# A helical minibinder against a Hexamita ADP-ribosylation factor

The starting design is a 75-residue minibinder that lays two helices against an ADP-ribosylation factor from Hexamita inflata. All structures and outcomes here are computational predictions, untested by experiment.

Target sequence: MQNIFNCLFRRRVLRVVLLGLSGSGKSCLLQSWKNDPQLPTYPTIGFNVVTMQRKNATIQFWDVGGDKRLRGLWRFYVTGADSIIFVIDSTVRDYNQIQETKFELHTILTNNDLKSTPIIVLFNKNDQVNKMNEEELEEEYKLKAVFQKRKGKTIMVSANFLNGVEDVMKCITKGK

Starting design: SNSPLALVIRTMERVKERAEKKLKKSKDKEEREDLKEFIEILKEAIKLHKEEKERRRKMLEAMGFGPEFISKALD

Predicted complex (target, then binder):
Amino acid sequence: MQNIFNCLFRRRVLRVVLLGLSGSGKSCLLQSWKNDPQLPTYPTIGFNVVTMQRKNATIQFWDVGGDKRLRGLWRFYVTGADSIIFVIDSTVRDYNQIQETKFELHTILTNNDLKSTPIIVLFNKNDQVNKMNEEELEEEYKLKAVFQKRKGKTIMVSANFLNGVEDVMKCITKGK
Amino acid sequence: SNSPLALVIRTMERVKERAEKKLKKSKDKEEREDLKEFIEILKEAIKLHKEEKERRRKMLEAMGFGPEFISKALD
């Protein structure tokens, strides 16, 4: 009897790879979603794994180091991921930092192994006074047209207020 | 189910094994060099996490916890 229920209500495991430049607030955002202030900070060599239980899914987040020296290796972490999350600091206005972010995002968006993989772009630090607004972010990153042609979306988020978190979790669990 | 630290170690080991398999098949010079660097990074990360696991094991033993409790906490 219990085996029939387990077969009908199996929990799926969804692997989600978090990418973003150093300073984007990626790990802090993940810590706030888990609501675990003791979440250990491991060395930035390699990656960290954080699990969260949702509805009928276990979400396994891979928090991948964002240091410039290691970004060339991101292509190996993303293989077989159910979704990719790319975290952008919405308060960054420096031209060179924006171009660096665009380059890394474009590399992920054009990766042939990820053509069918949803890519969720998070505009983080959306609670900060100096953040870019929606018009500024669209003018700068031009993602509306991109997500008309591929799976994914943009979501405004903040670690301090958890805005957008349910939209992120819906995208992950729906696979869209 | 595994502890959080054991899950990270096992996941890194699986990723390293997949990279080693890909390296055996790779013919592109740049890809081979990148894979070698990736594998070395994972080896060091696995080593550091295993050392941390062993430090926690020794701490729990010193506190008087038995092997069954320690296994549930770390394995």

Binder helix 1 lies across the target's strands, meeting Phe47, Val49 and Trp62. Helix 2 runs from the target's helical Leu73, Arg75, Phe76 and Tyr77 to its loop at Tyr42 through Ile45. Each step mutates the template, meaning the best design so far, and is compared with it.

## Contacts along both helices

Problem: What happens when binder Arg18 in helix 1 becomes leucine and Leu35 in helix 2 becomes isoleucine?

Solution: R18L/L35I is far inferior by the score and is dropped. In the template, Arg18 sits near the like charge of target Arg15, and Leu35 rests on target Phe76. Removing a repulsion might seem helpful, but the variant has no reliable predicted placement, and the two mutations cannot be judged separately.

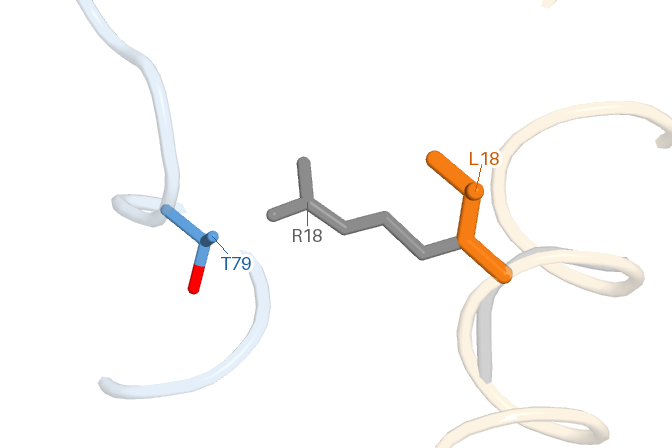
R18L near target Thr79, overlaid on the template's pose, with the old side chain gray, the new one orange and target residues blue. Here and below, any dashes link polar atoms that lie close in one sampled model; the text counts only contacts that most of the models share.

Problem: How does the binder respond to glutamine at 7 in helix 1 and isoleucine at 48 in helix 2?

Solution: L7Q/L48I is far superior by the score and becomes the template. The binder shifts, and position 7 trades target Val49 for Val13 and a backbone hydrogen bond with Gln60. Position 48 moves from target Pro43 to Tyr42 and Thr44.

Binder Thr11 leaves target Phe47 and Val49 and hydrogen-bonds to Gln60, which binder Val8 now touches too. Binder Leu5 gains target Leu39, while binder Phe38 loses Leu73. The polar contacts around Gln60 may anchor the new pose, though this step isolates neither mutation.

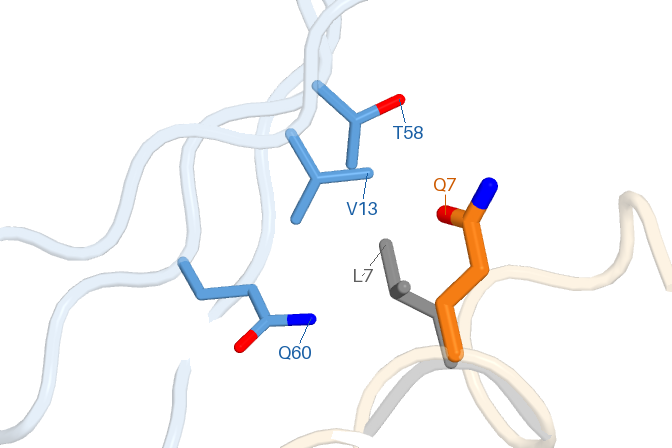
L7Q with target Val13, Thr58 and Gln60, the old binder overlaid on the new pose.

Problem: What does leucine do in place of binder Glu52, in helix 2?

Solution: E52L is far inferior by the score, so Glu52 stays. The glutamate lies against target Pro40 and hydrogen-bonds to Tyr42. Leucine cannot make that bond, which may be why no dependable pose emerges.

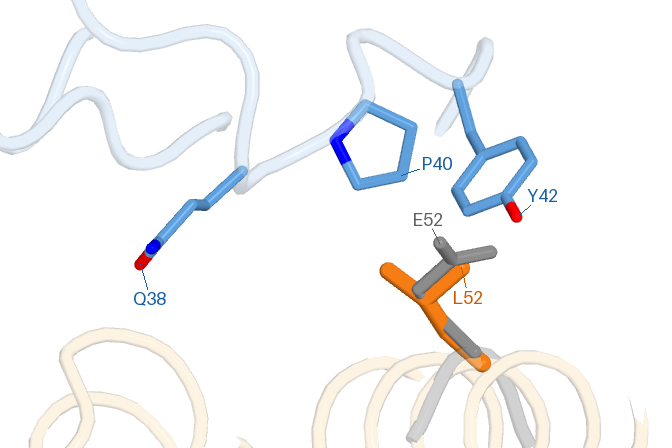
E52L with target Gln38, Pro40 and Tyr42, overlaid on the template's pose.

Problem: What follows from trimming binder Thr11, in helix 1, to serine?

Solution: T11S is superior by the score and joins the template. Serine keeps the hydrogen bond to target Gln60 but gives up threonine's packing against Gln60 and Trp62. Binder Pro4 gains target Thr51 and binder Ala45 gains Thr44, while binder Ile41 and Ile48 lose target Ile45 and Tyr42, respectively. The hydroxyl seems to be the useful part, and shedding the methyl may let the helices settle.

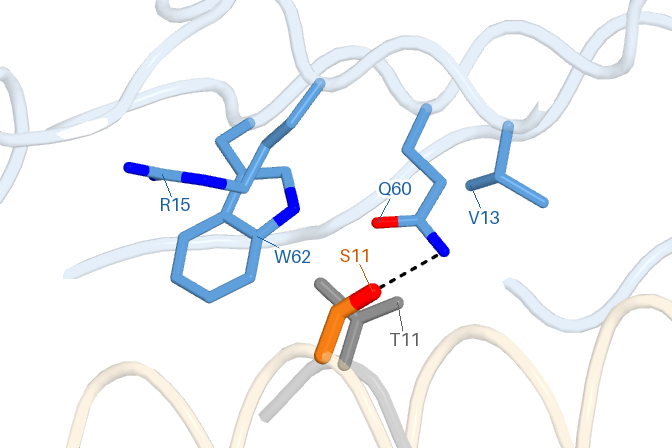
T11S with target Val13, Arg15, Gln60 and Trp62.

## Helix 2 beside the target's loop

Problem: What is the effect of reversing the charge at binder position 17 and returning 48 to leucine?

Solution: E17K/I48L is about level by the score and is not adopted. Neither residue at 17, in helix 1, holds a steady target contact. Ile48 rests on target Thr44, whereas Leu48 only grazes Pro43, and binder Ala45 loses Thr44 too. These loop contacts appear to count for little.

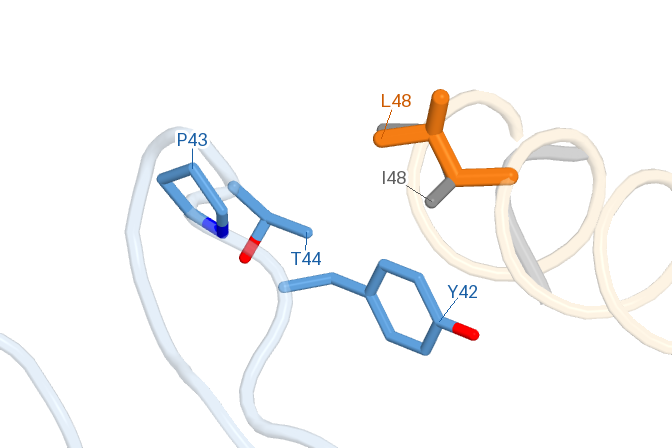
I48L with target Tyr42, Pro43 and Thr44.

Problem: Does the branching of binder Ile41, in helix 2, matter?

Solution: I41L leaves the score about the same, and isoleucine stays. The side chain swaps target Phe47 for Ile45, and binder Pro4 loses target Thr51. Exchanging one hydrophobic partner for another plausibly comes out even.

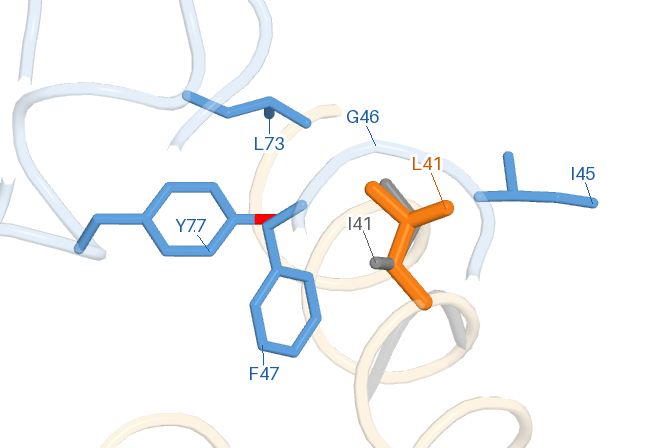
I41L with target Ile45, Phe47, Leu73 and Tyr77.

## The target's aromatic patch

Problem: How does phenylalanine fare in place of binder Met12, in helix 1?

Solution: M12F is far inferior by the score and is set aside. Methionine nestles against target Phe47, Val49 and Trp62, while the variant cannot be placed with confidence. A rigid ring is probably too bulky for this space.

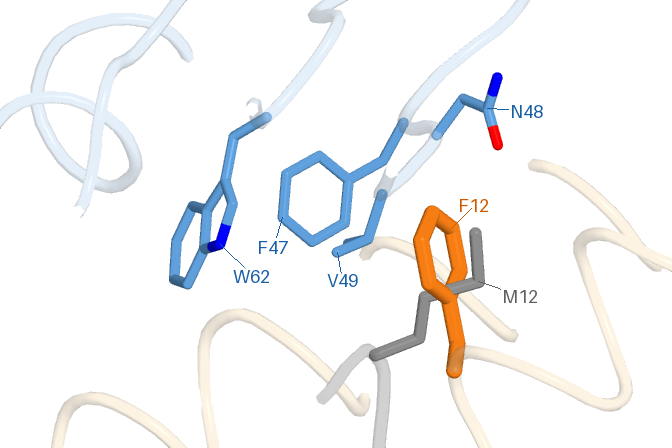
M12F with target Phe47, Val49 and Trp62.

Problem: What if binder Asp34, in helix 2, grows by one carbon?

Solution: By the score, D34E is far inferior, and the template stands. Aspartate forms a salt bridge with target Arg75 and lies against Leu73 and Phe76. Glutamate keeps the charge yet yields no trustworthy pose, suggesting that side-chain length matters here.

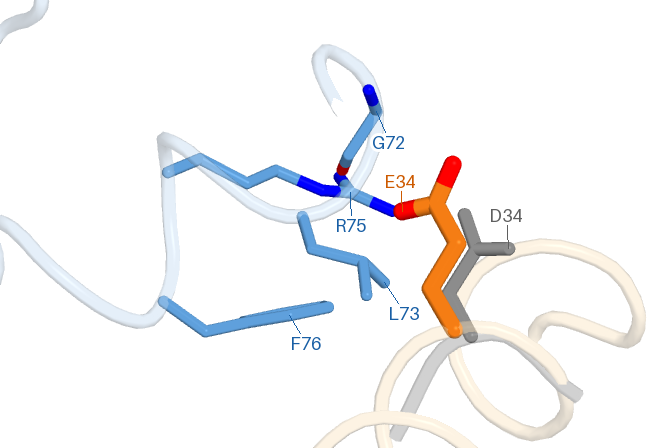
D34E with target Leu73, Arg75 and Phe76, overlaid on the template's pose.

Problem: What happens with an acid at binder Val15, in helix 1?

Solution: V15E proves far inferior by the score, so valine remains. It packs against target Arg15 and Trp62. Glutamate could in principle pair with the arginine, but the predicted pose becomes uncertain, perhaps because burying a charge beside tryptophan is costly.

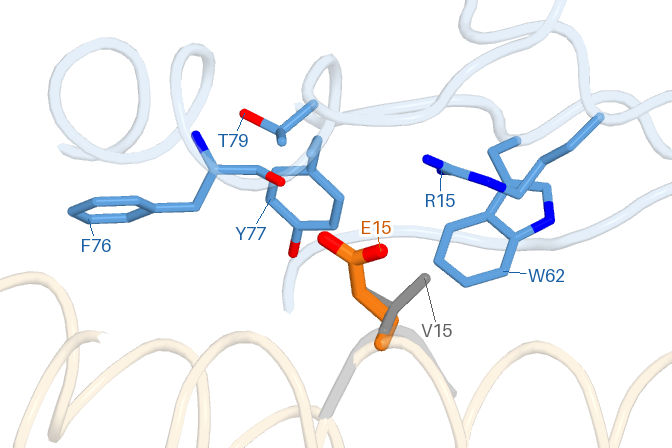
V15E with target Arg15, Trp62, Phe76 and Thr79, overlaid on the template's pose.

## The edges of the interface

Problem: How does leucine at binder position 48 combine with methionine at 65, in a binder loop?

Solution: I48L/F65M roughly ties by the score and is not kept. Leu48 retains target Thr44 and adds Tyr42, to no evident benefit. Position 65 has no lasting target contact with either side chain.

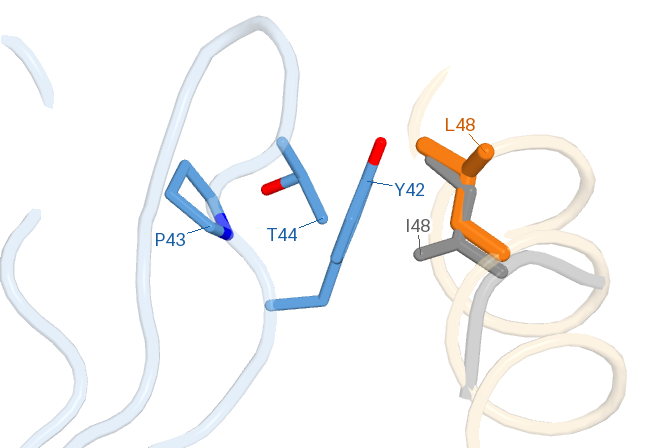
I48L with target Tyr42, Pro43 and Thr44.

Problem: And what if Leu48 comes with isoleucine at 37, also in binder helix 2?

Solution: E37I/I48L also scores about the same, leaving the template unchanged. Glu37 rests on target Leu73, which Ile37 merely brushes. Leu48 makes only glancing contact with target Pro43 and Thr44, and binder Pro4 loses Thr51. The repeated ties with Leu48 suggest that the earlier L7Q/L48I gain owes more to Gln7.

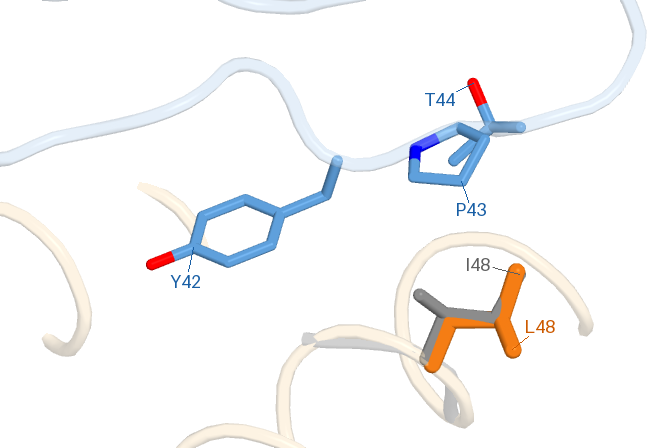
I48L beside target Tyr42, Pro43 and Thr44.

Problem: What comes of making binder Gln7 and Glu52 both hydrophobic?

Solution: Q7F/E52V is far inferior by the score and is discarded. In the template, Gln7 touches target Val13 and has the backbone hydrogen bond with Gln60, while Glu52 packs on and hydrogen-bonds to Tyr42. The variant has no well-defined placement. Losing Glu52 could suffice, as E52L suggests, so the effect of Phe7 is unknown.

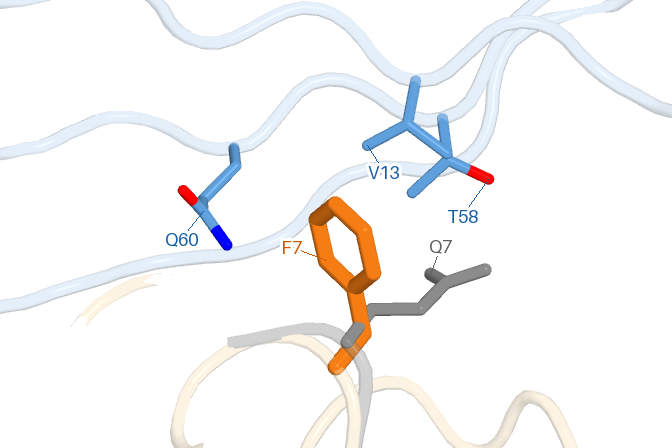
Q7F with target Val13, Thr58 and Gln60.

Problem: How do histidine at 4 and isoleucine at 12 sit in binder helix 1?

Solution: P4H/M12I is about even by the score and is not carried forward. Position 4 keeps target Thr51 and exchanges Leu39 for Gln53 and Thr58. Ile12 holds target Phe47 and Trp62 but lets go of Val49, and binder Leu42 loses Trp62. Gains and losses may cancel, but isoleucine seems to fit where phenylalanine does not.

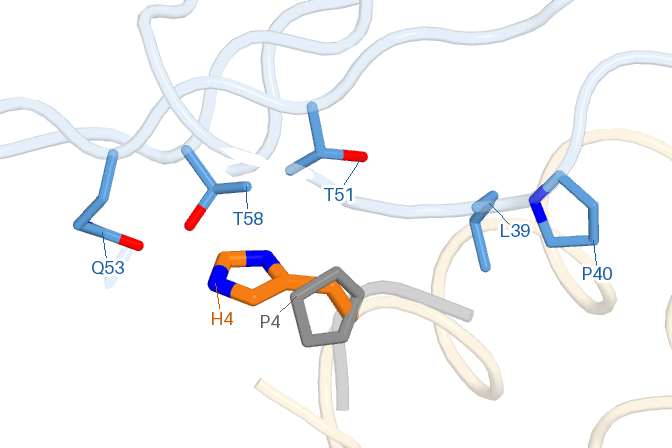
P4H with target Leu39, Thr51, Gln53 and Thr58.

## Around target Phe76

Problem: What do tryptophans do at binder positions 35 and 55, in helix 2?

Solution: L35W/R55W is inferior by the score, and the template holds. Trp35 rests on target Phe76 as leucine does, and neither residue at 55 steadily contacts the target. Binder Asp34 loses target Leu73, possibly nudged by the larger neighbour, but neither mutation is tested alone.

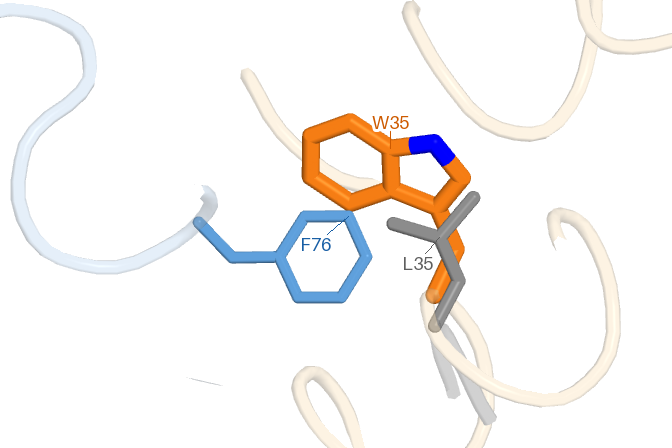
L35W with target Phe76.

Problem: What happens when binder position 12 gains a ring and position 38, in helix 2, loses one?

Solution: M12F/F38L is far inferior by the score and is not retained. Met12 contacts target Phe47, Val49 and Trp62, and Phe38 contacts Phe76 and Tyr77, but the variant finds no convincing pose. M12F does this by itself, so Leu38 cannot be judged.

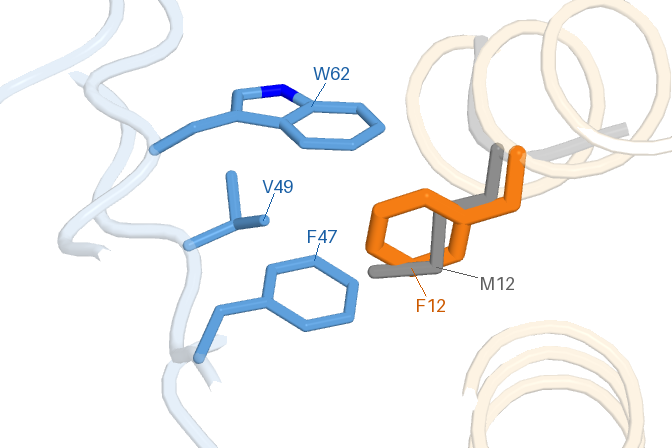
M12F with target Phe47, Val49 and Trp62, overlaid on the template's pose.

## What this target wants from a binder

The best design carries L7Q/T11S/L48I. It is far superior to the start by the score, and its interface is confidently predicted.

Final design: SNSPLAQVIRSMERVKERAEKKLKKSKDKEEREDLKEFIEILKEAIKIHKEEKERRRKMLEAMGFGPEFISKALD

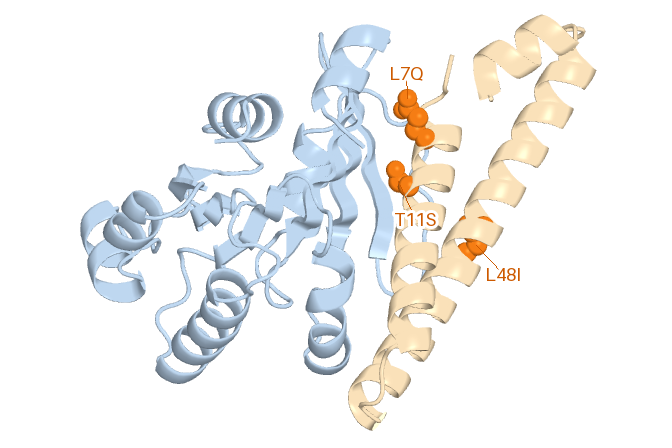
The final complex, with the target pale blue, the binder pale orange and side chains that differ from the start as orange spheres.

The predictions favor a hydrophobic centre with well-placed polar residues around it. Binder Met12, Val15, Ile41 and Leu42 cover target Phe47 and Trp62, while binder Leu35 and Phe38 meet Phe76. Aliphatic side chains of moderate size suit 12, 15 and 41.

Around that centre, the predictions favor glutamine at 7 and serine at 11 beside target Gln60, aspartate at 34 for Arg75, and glutamate at 52 for Tyr42. Binder positions 4, 17, 37, 48 and 65 appear tolerant of the changes tried.

They disfavor phenylalanine at 12, an acid at 15, a longer acid at 34 and a hydrophobic residue at 52. R18L/L35I and L35W/R55W are also best avoided, though the responsible mutation in each pair is unresolved.